# Stepwise substitutions in a minibinder against a winged helix-turn-helix regulator

The target was a winged helix-turn-helix transcriptional regulator from Bacillota, or possibly one domain of it.

Target sequence: MGINKEFALNFFGSTTKETTKETTKEKSDIAEQIITHMRENPKVTAEQLAEIIGITANGVRYHIKKLKTDQVITREGPTKSGKWVVIK

Starting minibinder: SPDLQYALLMREQAKEGDLDLDDAEEAIDVVERNLRGAEAAASRSPVAAAMADIYRDALDIIRDRRRRLQQ

Here is the predicted structure of the unmutated complex.
């Protein structure tokens, strides 16, 4: 059990000499930044968020999909021309 | 790798029925670009070849999901 957990943490991108103790705080910070920027600019793109936050566009898409699945945000209107709505 | 994390999340959501048509179409577009990049490097990089295999598997599953959504 513990061995598999350590492999998963090492595999998914700890860059420190020691494995980061918890990645939950980092993920919450990214999610909060996404939400904050969506409120100010409902038409913000994944590429714009990536530049603002300092992660890759696909990293942003990953977080956006999790937020959508958790019903924290939703897309209003057509996919390509719609806008983000923060449900809360 | 964020590219891999995204592709694997989309693959899993496609299998579980949590991917709607709009998300499936976006995922196909993104993962196809990742696949093309990996294929371009595959002859010189075993890692790139392995990544291409992973992206192809994910795409097959996501495309199957899109197909079901269109019925």
């Amino acid at each position: 059990m513990g061995i598999n957990k350590e492999f998963a943490l090492n595999f998914f991108g700890s860059t420190t000499k020691e494995t980061t103790k918890e990645t939950t705080k980092e993920k919450s910070d990214i999610a909060e930044q996404i939400i904050t920027h969506m409120r100010e600019n409902p038409k913000v793109t994944a590429e714009q968020l990536a530049e603002i936050i300092g992660i890759t566009a696909n990293g942003v898409r990953y977080h956006i999909k999790k937020l959508k699945t958790d019903q924290v945000i939703t897309r209003e209107g057509p996919t390509k021309s719609g806008k983000w709505v923060v449900i809360k | 790798s964020p590219d891999l994390q995204y592709a694997l999340l989309m693959r899993e959501q496609a299998k579980e029925g949590d991917l709607d048509l709009d998300d499936a179409e976006e995922a196909i577009d993104v993962v196809e670009r990742n696949l093309r990049g990996a294929e371009a490097a595959a002859s010189r990089s075993p890692v790139a070849a392995a990544m291409a295999d992973i992206y192809r598997d994910a795409l097959d599953i996501i495309r199957d999901r899109r197909r079901r959504l269109q019925q």

All structures and effects described here were computed, and none was confirmed by experiment.

## 1. L19Y

With L19Y, the binder ended up with far worse predicted binding, and the starting design remained the parent sequence. L19, in the loop between binder helices 1 and 2, had only grazed target K65. The variant could not be placed reliably on the target, which suggested that the loop accommodates a bulky aromatic ring poorly.

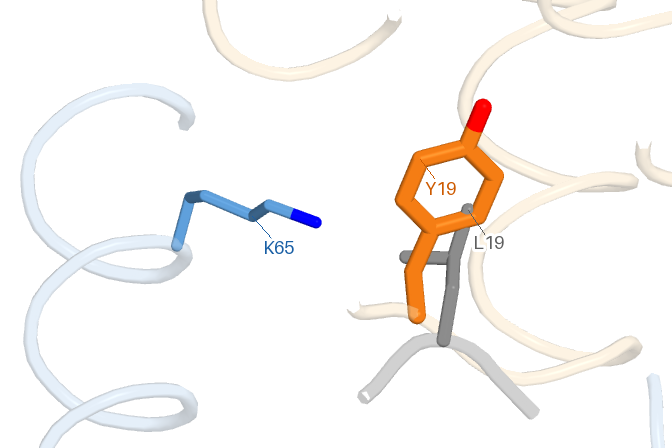
L19Y beside target K65, with the old side chain in gray, the new one in orange and target residues in blue. These views use one predicted model apiece and draw its polar contacts as dashes; the text counts only contacts that most of the models share.

## 2. Q13D

With Q13D, predicted binding came out stronger, and the variant became the parent sequence. In binder helix 1, Q13 had hydrogen-bonded to target K65 and T69. D13 kept the packing against K65 and replaced those bonds with a salt bridge to it. Binder D18 also gained a salt bridge to K65 and a hydrogen bond to T69, while binder D23 lost its bridge to K65. A carboxylate at position 13 probably complemented the positive lysine better than a neutral amide did.

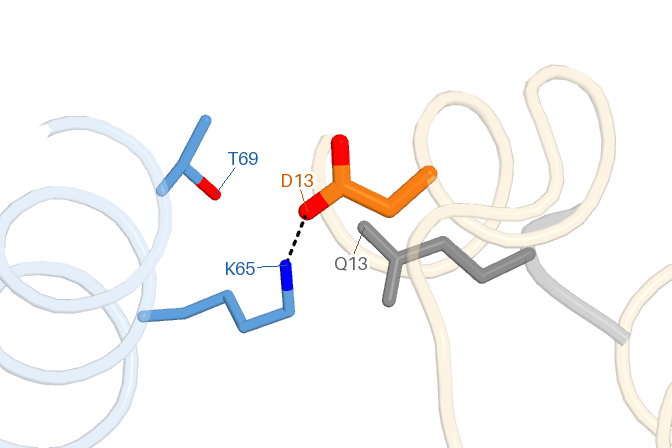
Q13D with target K65 and T69.

## 3. D13Q + A24S + R65E

For D13Q + A24S + R65E, the computed verdict was strongly unfavorable. Restoring glutamine brought back its hydrogen bonds to target K65 and T69, but removed the salt bridges from binder D13 and D18 to K65. Binder positions 24 and 65, in helices 2 and 3, made no lasting target contact. The reversion probably contributed, although the other substitutions could not be excluded.

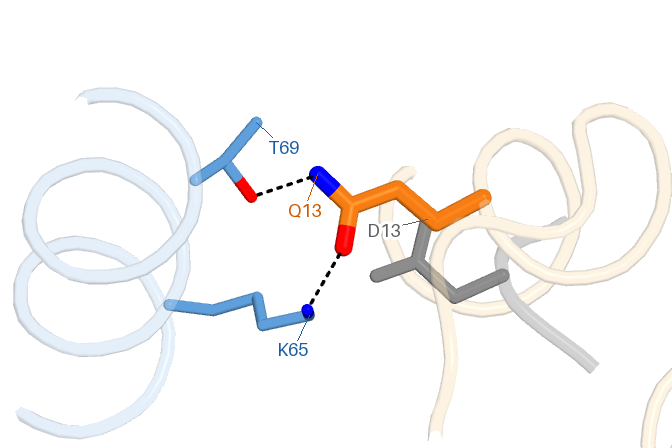
D13Q with target K65 and T69.

## 4. Y6M + D22T + N34T

The predicted affinity conferred by Y6M + D22T + N34T trailed that of the parent sequence by a wide margin, and no dependable binding arrangement emerged. Binder Y6 had rested against target R61 and Y62, whereas D22 and N34 in helix 2 only brushed target T79 and N58. Loss of a ring suited to arginine and tyrosine neighbors was a plausible cause, but was not tested alone.

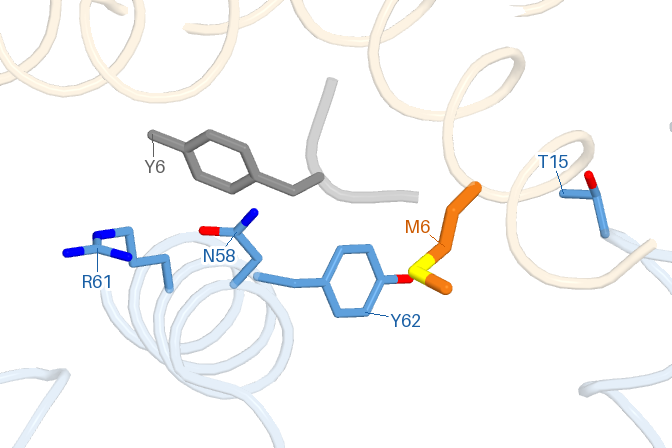
Y6M, laid onto the earlier design's pose, with target T15, N58, R61 and Y62.

## 5. R11K + D18K + D64E

In the predictions, R11K + D18K + D64E appeared to boost binding, and all three were carried forward. Binder positions 11 and 64 had no persistent target contact. In the loop, K18 kept the backbone hydrogen bond to target K65 but lost the aspartate's salt bridge to K65 and hydrogen bond to T69. Binder D23 gained packing against K65. The lost bonds were evidently dispensable, though the gain could not be assigned to any one substitution.

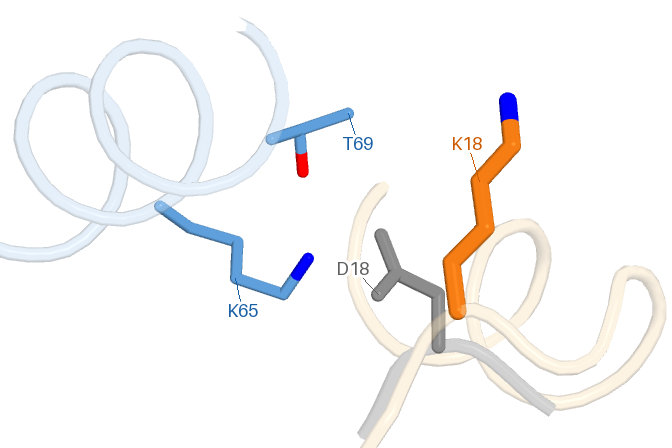
D18K with target K65 and T69.

## 6. A27G

With A27G, the binder ended up with better predicted binding, and this variant became the parent sequence. Neither residue at this helix 2 position engaged the target. However, binder D20 gained a salt bridge to target K68, and binder E26 gained packing against target R61. Glycine usually destabilizes helices, but removing the methyl group may have let this region settle more favorably against the target.

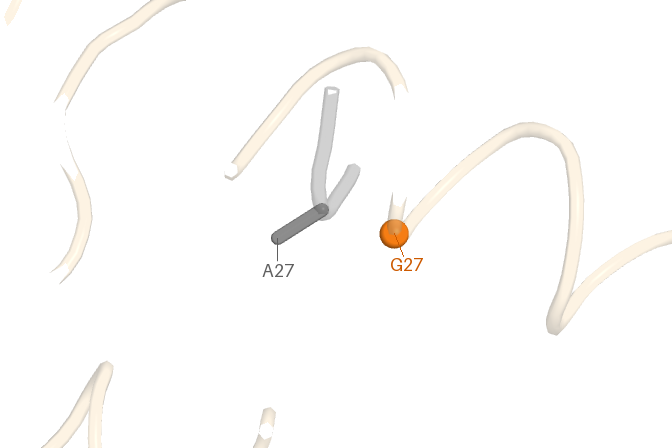
A27G, with no target residue close enough to be drawn.

## 7. D53E

With D53E, predicted binding came out about equal to that of the parent sequence, which was retained. In binder helix 3, D53 had made no regular contact, and E53 just reached target K5. Binder I54 also met target L9, and binder D57 formed a salt bridge to K5. These additions outside the main site brought no clear benefit.

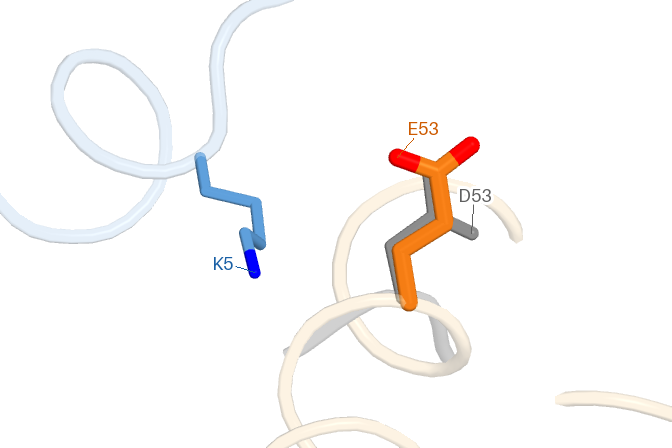
D53E with target K5.

## 8. M10V

For M10V, the computed verdict was strongly unfavorable. M10 in binder helix 1 had lain against target K65, which the shorter valine scarcely reached. The binder shifted: D3 traded its hydrogen bond with target N58 for one with T56, and binder L9 and D13 lost their packing against target K66 and K65, respectively. Methionine's long, flexible side chain probably suited the hydrocarbon stem of the lysine better.

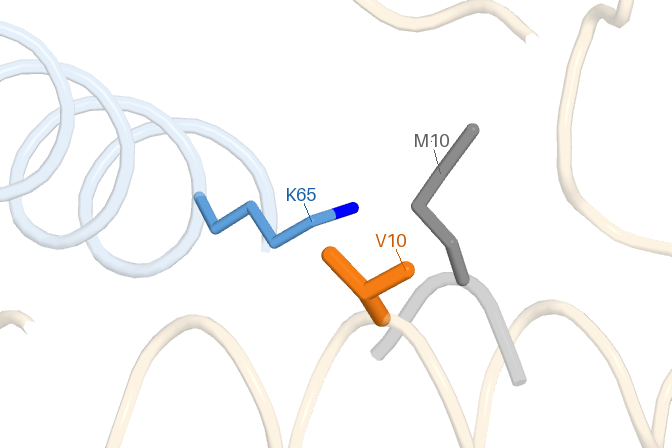
M10V with target K65, the old binder laid onto the new pose.

## 9. V30I

The predicted affinity conferred by V30I fell far below that of the parent sequence. Both residues at this binder helix 2 position sat against target R61, so the contacts did not explain the loss. One possibility was that the site had little room for an extra carbon.

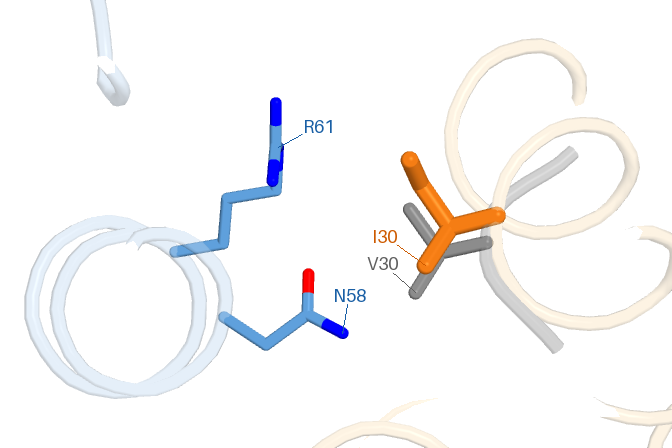
V30I with target N58 and R61.

## 10. P2D + L4F + D53R

In the predictions, P2D + L4F + D53R appeared neutral, and the set was not kept. At the start of binder helix 1, P2 had lightly touched target T56, N58 and G59. D2 hydrogen-bonded to T56 and nestled against T56 and G59, while binder positions 4 and 53 stayed out of steady contact. Closer contact at this edge gave no net gain in this combination.

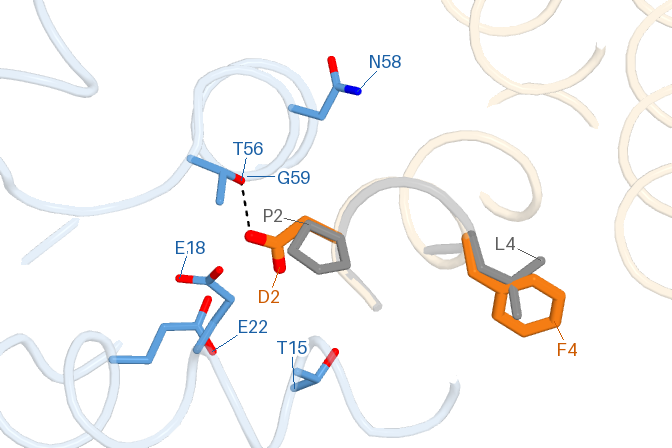
P2D and L4F with target T15, E18, E22, T56, N58 and G59, the old binder laid onto the new pose.

## 11. Q5M + G27A + D53P

With Q5M + G27A + D53P, the binder ended up with much worse predicted binding. Binder Q5 had leaned on target Y62, whereas M5 met target F7, F11 and F12 in a shifted pose, and binder L9 lost target K66. Positions 27 and 53 still did not engage the target. Each substitution was suspect: methionine may have favored a competing hydrophobic patch, alanine undid step 6, and proline can disrupt a helix.

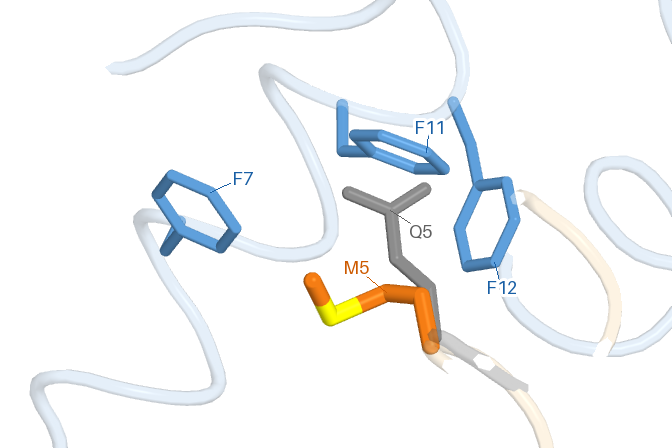
Q5M with target F7, F11 and F12, the old binder laid onto the new pose.

## 12. Q5N + A58V + I61V

With Q5N + A58V + I61V, predicted binding came out about level with the parent sequence, which stayed unchanged. Binder N5 preserved the contact with target Y62, so a shorter amide seemed adequate. Binder positions 58 and 61, in helix 3, had no sustained target contact before or after.

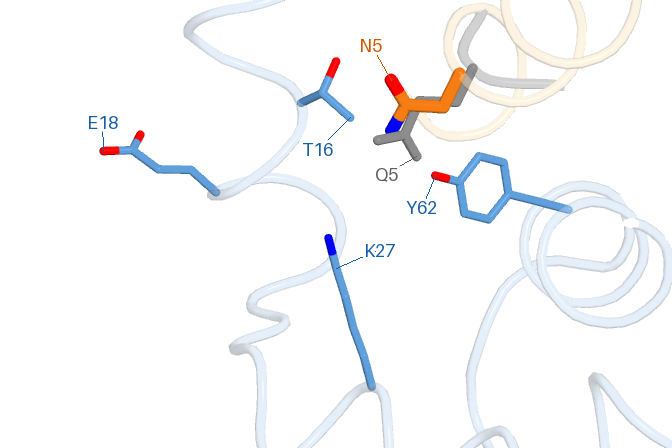
Q5N with target T16, E18, K27 and Y62.

## 13. D20E + D22L + M51I

For D20E + D22L + M51I, the computed verdict was strongly unfavorable, and the variant's placement was uncertain. D20 in the binder loop had formed a salt bridge with target K68, while binder D22 and M51 had no steady partners on the target. Glutamate kept the charge but may have altered the loop geometry. Its effect could not be separated from the other two.

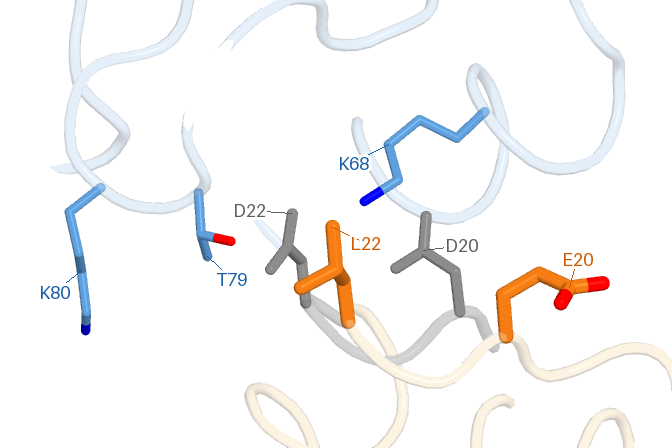
D22L and D20E with target K68, T79 and K80.

## 14. D53S

The predicted affinity conferred by D53S was much lower than that of the parent sequence. Neither residue held a target contact, yet the binder moved. Binder D3 switched from target N58 to T56, binder L9 lost target K66, and binder K18 lost its backbone bond to target K65. The contacts at position 53 offered no explanation for this shift.

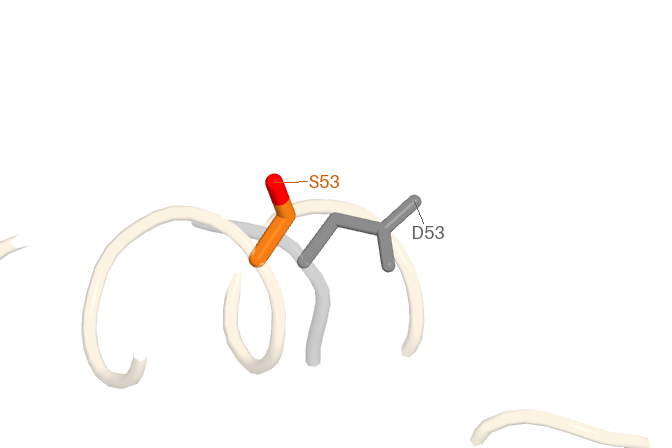
D53S, the old binder laid onto the new pose, with no target residue close enough to be drawn.

## 15. L19F

In the predictions, L19F appeared to compromise binding severely. Binder L19 had by now settled against target K65, and phenylalanine lost that contact. The pose changed, breaking the contacts of binder D3, L9 and D13 with target N58 and of the latter two with K66 and the stem of K65, respectively. Together with step 1, this suggested that the loop position suits leucine better than an aromatic ring.

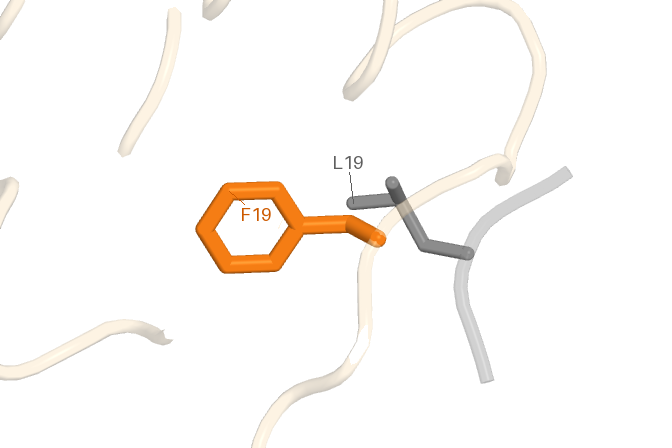
L19F, the old binder laid onto the new pose, with no target residue close enough to be drawn.

## 16. D20S

With D20S, the binder ended up with far worse predicted binding and no trustworthy position on the target. Uncharged serine could not reproduce the salt bridge from binder D20 to target K68. This single substitution pointed to a need for aspartate here, perhaps for both its charge and its influence on loop shape.

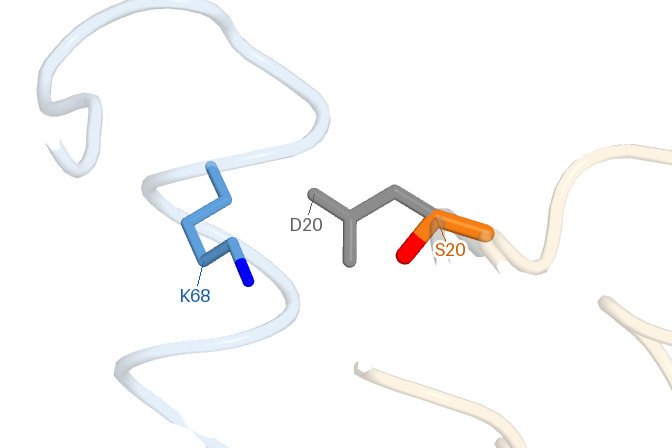
D20S with target K68.

## 17. V30F

With V30F, predicted binding came out far weaker than for the parent sequence, and the complex could not be modelled with confidence. Phenylalanine is much bulkier than the valine that had lain against target R61. As in step 9, enlarging this binder side chain was costly, consistent with a tight space.

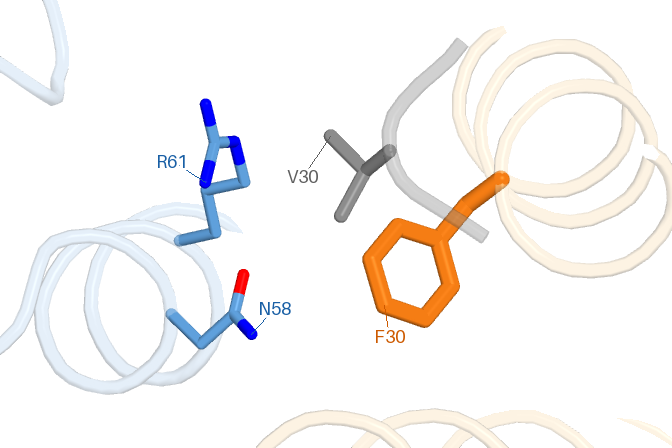
V30F with target N58 and R61.

## 18. D53N

For D53N, the computed verdict was neutral, and the parent sequence was kept. Like aspartate, asparagine made no lasting target contact. Negative charge therefore seemed unnecessary at binder position 53, and charge loss alone could not account for the serine result.

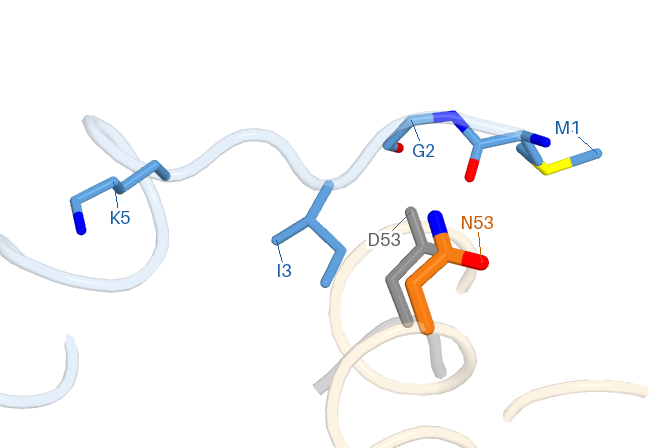
D53N with target M1, G2, I3 and K5.

## 19. E26Q

The predicted affinity conferred by E26Q roughly equaled that of the parent sequence, so it was not adopted. In binder helix 2, Q26 lost the salt bridge to target R61 but still lay against it, and binder D23 gained packing against target K68. Fit against the arginine seemed to matter more here than charge.

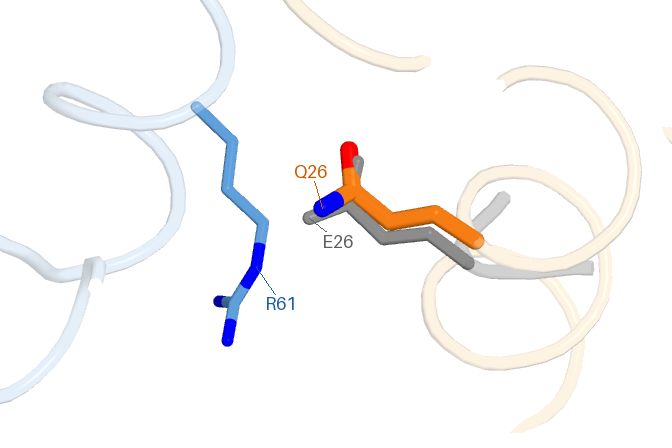
E26Q with target R61.

## The best design and what the target favors

The best design came from step 6. It carried R11K + Q13D + D18K + A27G + D64E and was predicted to bind far better than the starting design.

Final sequence: SPDLQYALLMKEDAKEGKLDLDDAEEGIDVVERNLRGAEAAASRSPVAAAMADIYRDALDIIRERRRRLQQ

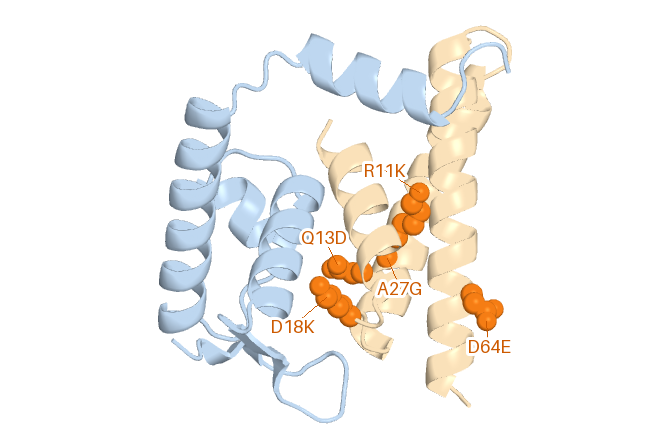
The whole final complex, with the target in pale blue, the binder in pale orange and side chains that differ from the start as orange spheres.

The predictions favored a binder that surrounded target K65 with both charge and packing. Binder D13 supplied the salt bridge, the K18 backbone a hydrogen bond, and L9, M10, L19 and D23 further packing. Nearby, target K68 paired with binder D20 and D23, and aspartate at position 20 was strongly preferred to serine.

Around target R61 and Y62, the favored arrangement had an amide at binder position 5, tyrosine at 6, glutamate or glutamine at 26, and a compact valine at 30. Binder D3 hydrogen-bonded to target N58, and glycine at 27 helped without making contact itself.

The predictions argued against aromatic rings at binder position 19, larger side chains at 30, valine at 10, and serine at 20 or 53. Extra contacts from position 2 or helix 3 offered no clear advantage over a good fit around target R61, K65 and K68.